Scientist: The target is a papain-family peptidase C1A domain from Autobranchia, a group of bivalves, and the binder is a nanobody.

Target sequence: MHDCCAKTPIASNHIFQCVLDIGGLCSTGDYPRSTSVCKNSTCQAVATVNGGKQVPTGDETAMKAAVYTTPVFALVDASHPSFQLYRAGTYIEPRCSSSMLDHALQVVGYGSASGVDYWICKNSWGVNWGMQGYIYIARNKGNMCGIASFTLYHV

Starting nanobody: EVQLVESGGGLVQPGGSLRLSCAASGFTYRIIIMAWFRQAPGKEREFVAESMRGGEPDYGASVVGRFTMSRDDSKNTVYLQMNSLRAEDTAVYYCAALAISPGGVGEVYWGQGTLVTVSS

Folding the sequences together gives this model.
């Protein structure tokens, strides 16, 4: 919805409703009113009349351009203990998968500090986790944890 | 075969309680988010609750404080405990899942719904 797709943190938005409002995903139990029906069980409606878009897989340059204009939902590999125990700094996990995604973050910005590029991401585990509910994930470091592997944003 | 199956709907008096269940089966995909939606006669589908793995549930404004979502990972099942029911809670309640396929494609799955009627 408009609130979850504005520049507000993920914790103030209903994530599932925002994913539905953005569009571009296949649906099995809900016949879409648009032409976005996935005929061959492949999601062929990655772009819809609602303006939902995805960044090309792994393309962090395109992701930076999208994040500049609007928050971006991103799926990540958050399966490693280092993610659950994250407290501060730029998250780099050498064992992260760029394809075995299990968790959603809202990417709300990006930055650079001391030669290290990062994504500013809002998690859904409350303000006592990480940096007041936020995590910095390494940017331009080989699609860290699959941050650019599956994305959705409103144009 | 991928399925979401809701149960637990029925007729209840105002002020009463019901517990809905949604069992997920046949998923070879990783389920990222489970959610409850409802649709009252003549109205648009309304967000009720959602839960991400490892996260705390989030609720729609019309149900916060009265409904509680929980999950039993051993049964691959989520629940919606509905207390202090009102006539305006009458709706078909749908379970939904956001999952990601092995090819990295996100998909939304819906159950067929379970009817809840709150009436004196």

With residues numbered sequentially along each chain, where is the site?

Colleague: It spans a target helix carrying Ile15, Phe16 and Leu20, strand residues Leu75, Asp102 and Phe150, and neighboring loops. All the structures and binding effects we discuss are computed, not measured.

Scientist: The best binder so far serves as the parent sequence for each design. Does Arg30→Ser + Ile32→Asp leave binding intact?

Colleague: No, it is predicted to impair binding severely. Both CDR1 residues originally rest against target Asp102, with Arg30 forming a salt bridge. The design has no reliable pose, perhaps because it removes a positive charge and puts a negative one beside that acid.

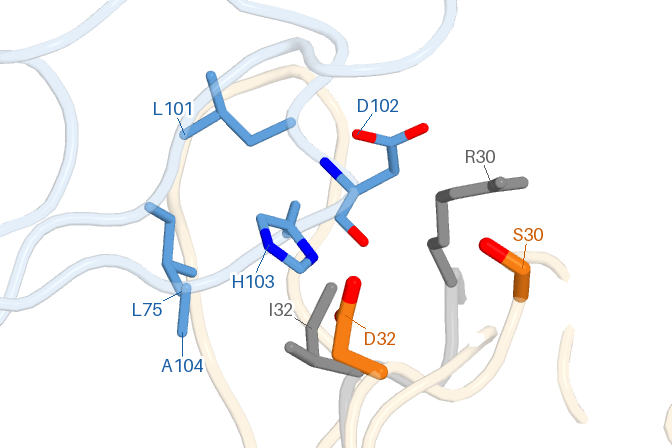
Arg30→Ser + Ile32→Asp on the parent's pose near target Leu101 and Asp102, with old side chains gray, new ones orange and target residues blue. The close-ups each come from a single predicted structure, whose polar contacts are dashed; only those that persist from model to model count as bonds in the text.

Scientist: Could Arg30→Pro + Gly55→Val + Gly106→Ile weaken the interaction with the target?

Colleague: Yes, the prediction is weaker binding, with an uncertain placement. Proline cannot keep the salt bridge to target Asp102. Gly55 only grazes target Trp125, and Gly106 target Phe150, but branched replacements could restrict their loops. The three effects cannot be separated.

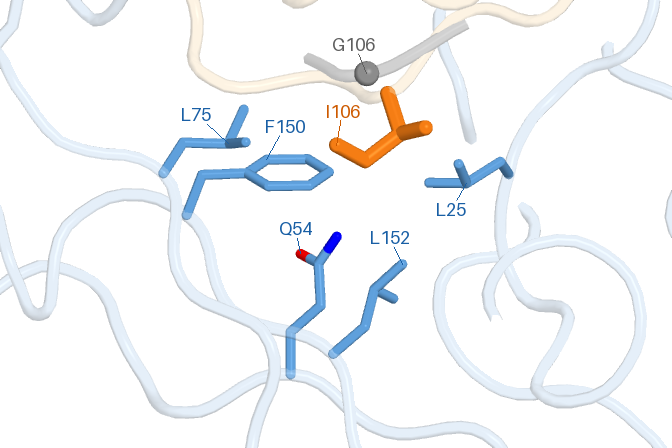
Gly106→Ile on the parent's pose near target Leu25, Leu75 and Phe150.

Scientist: Would the binder bind better or worse after Ala97→Gly?

Colleague: Worse, according to the prediction, and without a dependable pose. Ala97 hardly reaches target Phe16, so contacts explain little. Glycine may loosen the base of CDR3.

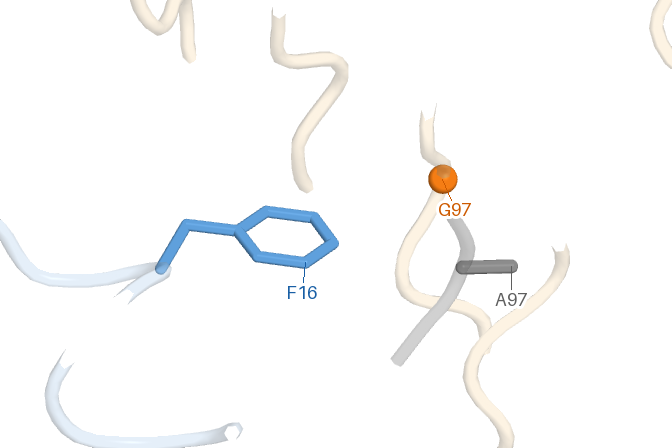
Ala97→Gly beside target Phe16.

Scientist: Will the target be bound less tightly after Ala35→Ile?

Colleague: Yes, much less tightly, by prediction. The binder's Ala35 sits against target Phe16, and with isoleucine no convincing complex emerges. I infer that the extra bulk takes space the ring needs.

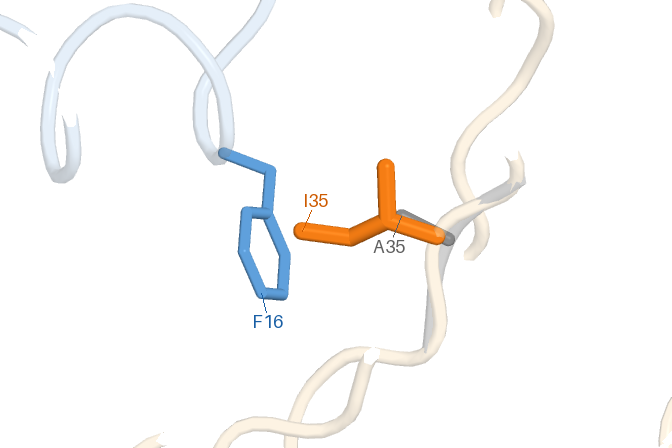
Ala35→Ile on the parent's pose beside target Phe16.

Scientist: Does Ile33→Phe + Gly104→Asp impair binding?

Colleague: Yes, a large loss is predicted, and the pose is unresolved. Ile33 lies against target Ile15 and Phe16, while Gly104 skims target Phe150. A ring could crowd the helix, or a charge could be unwelcome beside a nonpolar surface.

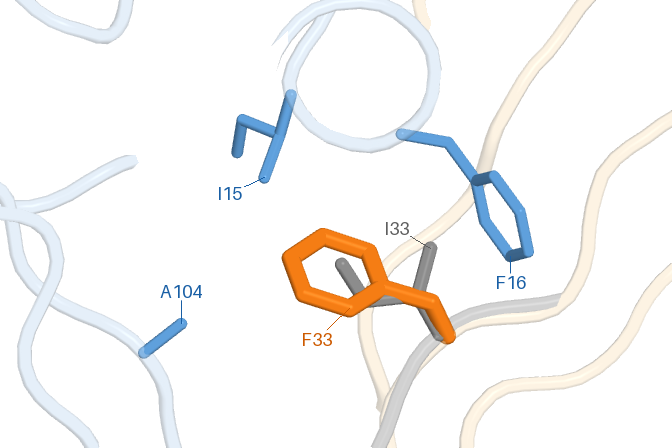
Ile33→Phe on the parent's pose near target Ile15, Phe16 and Ala104.

Scientist: Does Val108→Asn leave binding intact?

Colleague: No, modelled binding weakens. Val108 in CDR3 is another hydrophobic neighbor of target Phe16. Asparagine gives no trustworthy pose, and its polar amide probably suits that ring less well.

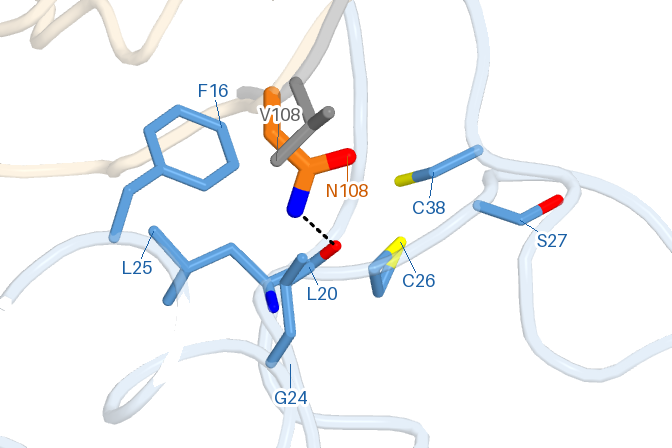
Val108→Asn near target Phe16, Leu20 and Leu25.

Scientist: Could Ile32→Met + Leu98→Pro weaken the interaction?

Colleague: Yes, it is expected to weaken it greatly. In the parent sequence, Ile32 meets target Asp102 and Leu98 covers target Phe16 and Val19. The new contacts are uncertain. Proline could remove that cover and distort CDR3, though methionine may contribute.

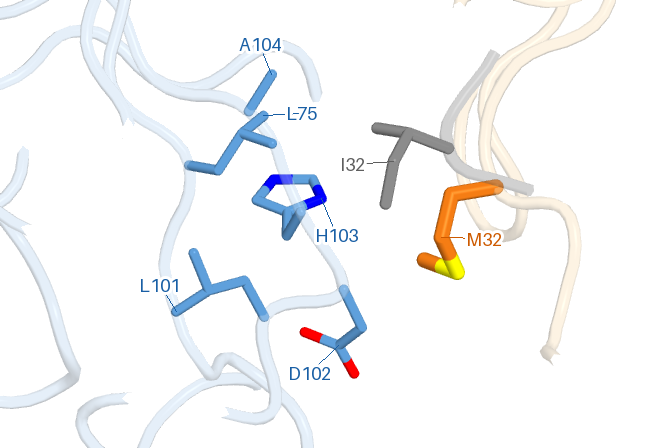
Ile32→Met on the parent's pose near target Leu75, Leu101 and Asp102.

Scientist: Would the binder bind better or worse after Gly54→Asn?

Colleague: Much better, the prediction says, so this becomes the parent sequence. Gly54 in CDR2 makes a backbone hydrogen bond to target Trp125, whereas asparagine merely brushes target Met100. The binder shifts: Arg30 and Ile32 leave target Asp102, Met52 reaches it, Arg53 meets target Met100, and Leu98 adds target Phe150. The benefit seems to come from this repositioning more than from asparagine's own contacts.

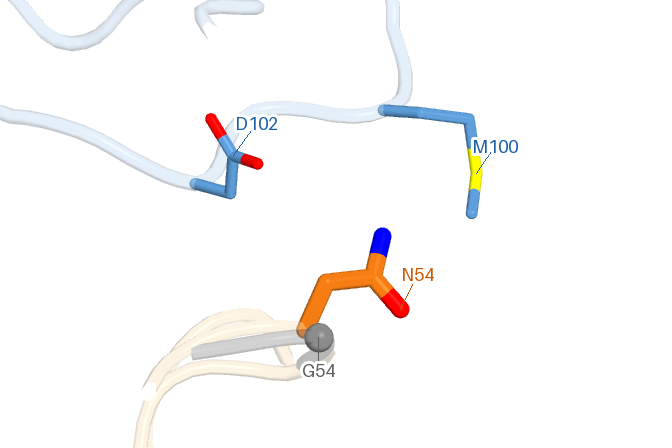
Gly54→Asn near target Met100 and Asp102, with the old binder laid onto the new pose.

Scientist: Will the target be bound less tightly after Ile32→Pro + Ile100→Leu?

Colleague: No, more tightly in the model, and both substitutions carry forward. Ile32 only skirts target Leu75 and Leu101, while proline nestles against both and Asp102. Leu100 keeps target Phe150 and adds Ser99 and Leu101. The binder's Tyr29 gains target Ser99 and Met100, and Arg30 a salt bridge to target Asp77, although Met52, Arg53 and Gly104 each lose a contact. Fuller coverage of this largely nonpolar patch may explain the pair's gain.

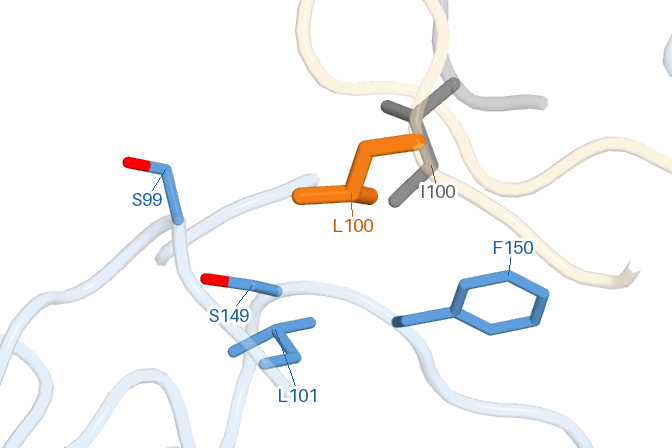
Ile100→Leu near target Ser99, Leu101 and Phe150.

Scientist: Does Tyr109→Trp impair binding?

Colleague: Yes, predicted binding falls sharply. Tyr109 leans on target Thr28, but tryptophan finds no lasting contact. The larger ring may not fit against that loop.

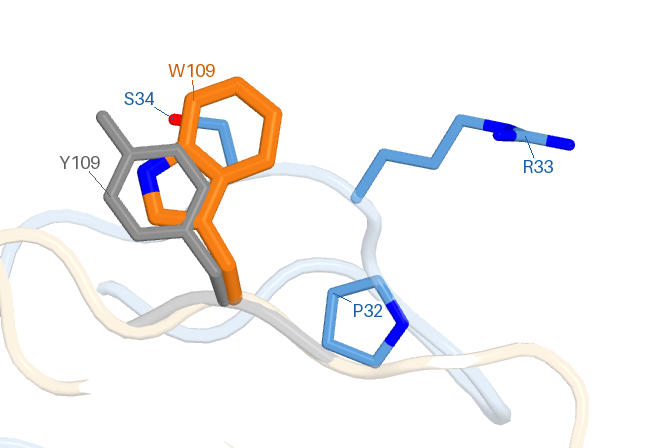
Tyr109→Trp near target Pro32, Arg33 and Ser34, with the old binder laid onto the new pose.

Scientist: Does Asn54→Gly + Leu98→Phe leave binding intact?

Colleague: No, it is computed to impair binding badly. Asn54 hydrogen-bonds to target Asp102 in this parent sequence, and glycine gives that up. Phe98 keeps leucine's partners and adds target Phe73 and Leu75, but the binder moves. Tyr29 loses target Ser99, and Arg30 its bonds to target Asp77 and Met100. Extra hydrophobic contact apparently fails to compensate.

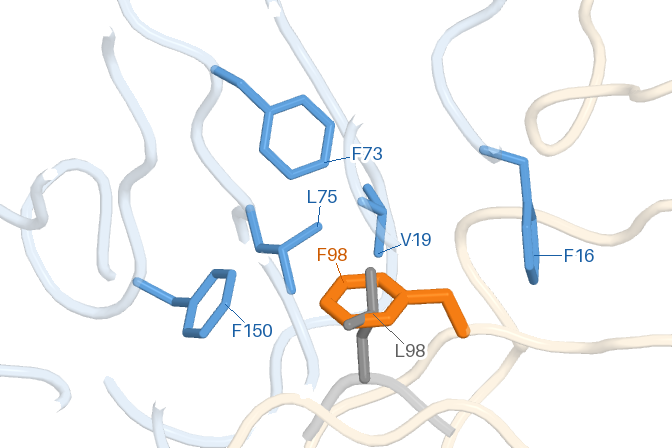
Leu98→Phe among target Phe16, Val19, Phe73, Leu75 and Phe150.

Scientist: Could Ala35→Ser + Tyr59→Phe + Ala96→Asn weaken the interaction?

Colleague: Yes, a steep decline is predicted, with no settled pose. Both alanines press against target Phe16, while Tyr59 is only marginally in touch with target His14. Putting two polar groups around the Phe16 ring is a plausible cause, though neither is isolated.

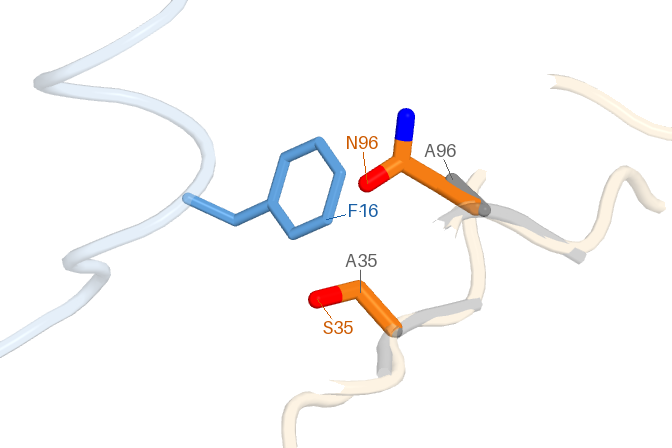
Ala35→Ser + Ala96→Asn on the parent's pose beside target Phe16.

Scientist: Would the binder bind better or worse after Glu50→Asp + Ala99→Tyr + Gly106→Phe?

Colleague: Far worse, as modelled, and it cannot be placed reliably. Glu50 hydrogen-bonds to the target backbone at His14, Ile15 and Phe16. Ala99 grazes target Phe150, and Gly106 bonds through its backbone to target Gln54. Either the shorter acid or the added rings could disturb this arrangement.

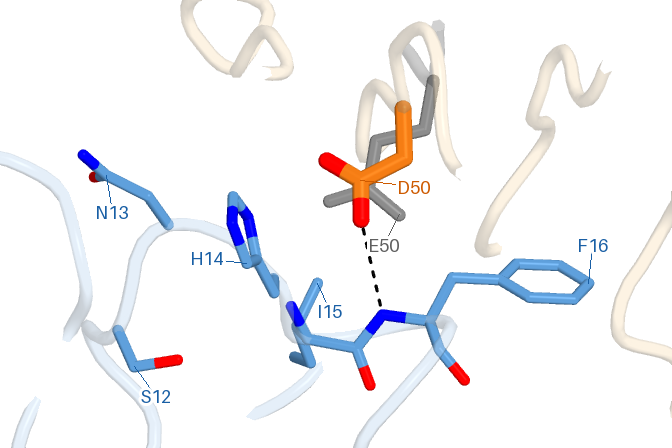
Glu50→Asp near target His14, Ile15 and Phe16.

Scientist: Will the target be bound less tightly after Glu50→Asp alone?

Colleague: Yes, the computed loss is large. Aspartate still bonds to the backbone of target Ile15 and Phe16 and now lies against Phe16, but loses the His14 bond and the packing on His14 and Ile15. The start of a helix offers free backbone NH groups to a carboxylate, and glutamate's extra carbon apparently supplies the necessary reach.

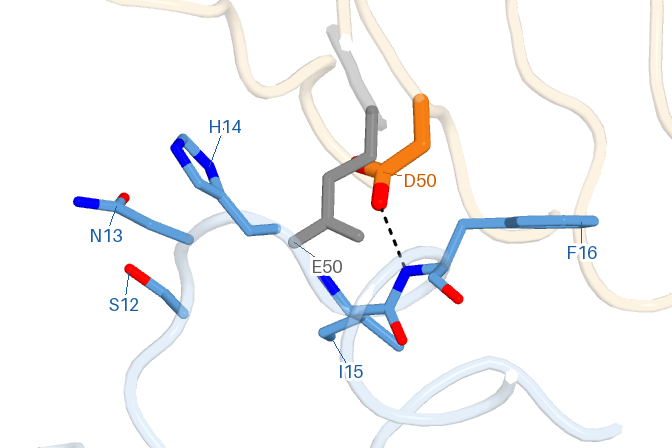
Glu50→Asp beside target Asn13, His14, Ile15 and Phe16.

Scientist: Does Asp58→Gly + Val105→Thr + Glu107→Met impair binding?

Colleague: No, it improves predicted binding and becomes the parent sequence. Gly58 gives up aspartate's hydrogen bonds to target His14, while neighboring Tyr59 gains a backbone bond to target Asn13. Thr105 lightly touches target Gln54, as valine does, and also Thr57. Met107 keeps glutamate's contact with target Cys26, where an uncharged side chain may sit more comfortably. The contacts do not single out a cause.

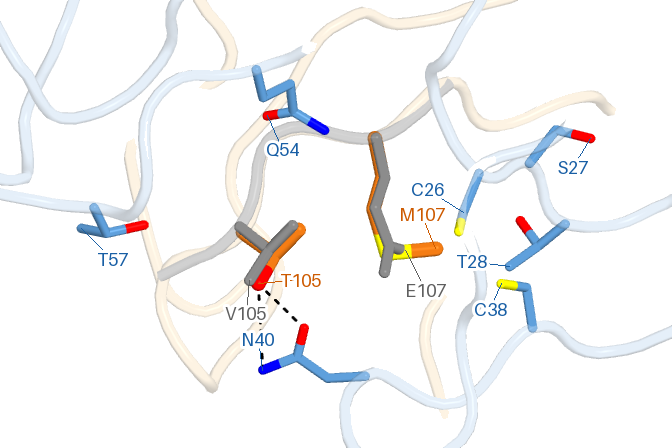
Val105→Thr + Glu107→Met near target Cys26, Gln54 and Thr57.

Scientist: Does Asn54→Gly + Leu98→Phe + Thr105→Ala leave binding intact?

Colleague: No, the model shows a major loss. Here Asn54 makes only glancing contacts, and glycine fewer still, while Ala105 falls away from the target. Phe98 adds target Leu25, Phe73 and Leu75, but the pose shifts again, parting Tyr29 from target Ser99 and Arg30 from target Met100. The recurring pair probably displaces CDR1, though I cannot say which member is responsible.

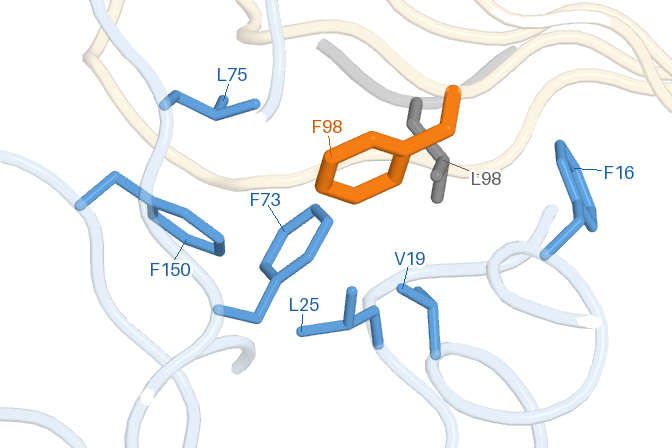
Leu98→Phe among target Phe16, Leu25, Phe73, Leu75 and Phe150.

Scientist: Could Ala35→Tyr + Gly58→Phe + Gly106→Tyr weaken the interaction?

Colleague: Yes, it is predicted to weaken it considerably. Tyr35 stays on target Phe16, and Phe58 reaches target His14. Tyr106 trades glycine's bond to target Gln54 for packing on target Leu75, Leu101 and Phe150 and a bond to the Leu101 backbone. The added bulk seems to reseat the binder, and Tyr29 and Arg30 lose those same contacts with target Ser99 and Met100.

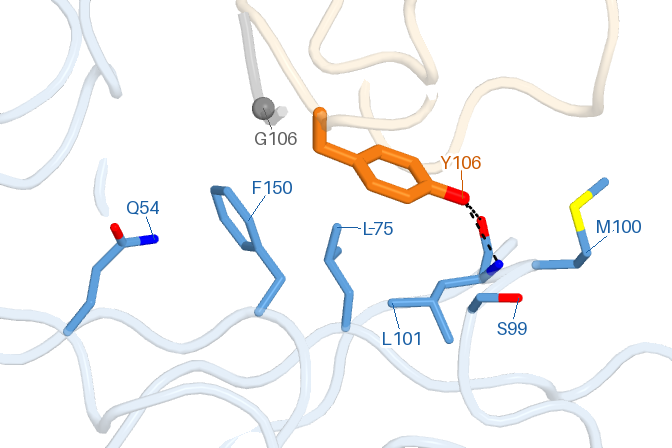
Gly106→Tyr near target Gln54, Leu75, Leu101 and Phe150.

Scientist: Would the binder bind better or worse after Tyr29→Thr + Pro32→Trp + Val108→Thr?

Colleague: Much worse, by prediction. Thr29 loses tyrosine's hold on target Ser99 and Met100. Trp32 keeps target Leu75 and Leu101, drops Asp102, and adds Phe150 and a bond to the Ser99 backbone, while the binder's Leu100 loses target Leu101 and Ser149. Thr108 retains target Phe16 and its backbone bonds, and hydrogen-bonds to target Ser27, but loses valine's packing on Leu20 and Leu25. The new polar bonds seem not to repay the lost packing.

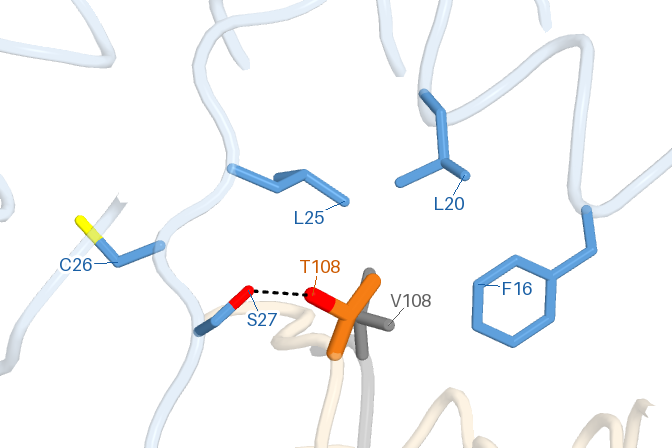
Val108→Thr near target Phe16, Leu20, Leu25 and Ser27.

Scientist: Which design is best overall?

Colleague: The one carrying Ile32→Pro + Gly54→Asn + Asp58→Gly + Ile100→Leu + Val105→Thr + Glu107→Met. It is predicted to bind far better than the start, with a confidently modelled interface.

Its sequence is: EVQLVESGGGLVQPGGSLRLSCAASGFTYRIPIMAWFRQAPGKEREFVAESMRNGEPGYGASVVGRFTMSRDDSKNTVYLQMNSLRAEDTAVYYCAALALSPGGTGMVYWGQGTLVTVSS

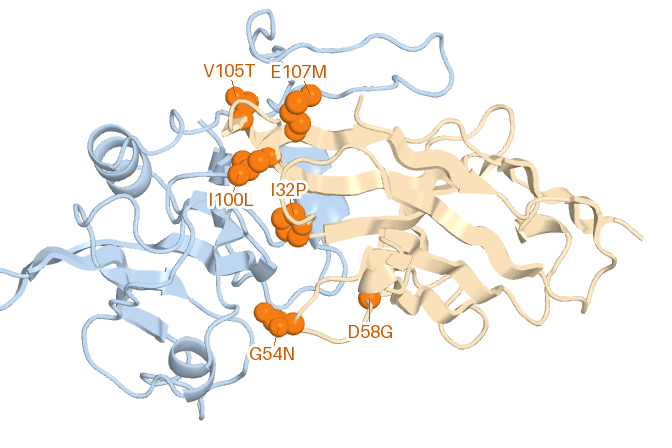
The final complex, with the target pale blue, the binder pale orange and side chains that differ from the start as orange spheres.

Scientist: What does this target want from a binder?

Colleague: The predictions favor a snug nonpolar pocket around target Phe16, built from the binder's Ile33, Phe37, Leu98 and Val108, with small alanines at 35 and 96. They favor glutamate at 50 to reach the backbone at the start of that helix.

On the target's Ser99 to Asp102 stretch, they favor aromatic Tyr29, compact Pro32, aliphatic Leu100, and positively charged Arg30, which forms salt bridges with target Asp77 and Asp102. Asn54 appears to support this pose. Across the site, Val108 and Trp110 pair with the backbone of the target's Cys26 to Thr28 loop, and Tyr109 rests on Thr28.

They argue against crowding the Phe16 pocket or making it polar, shortening Glu50, and enlarging Tyr109. Designs that add large rings at 32, 98 or 106 also fare poorly, though always alongside other substitutions, so new contacts look unhelpful when they cost CDR1 its place on the target.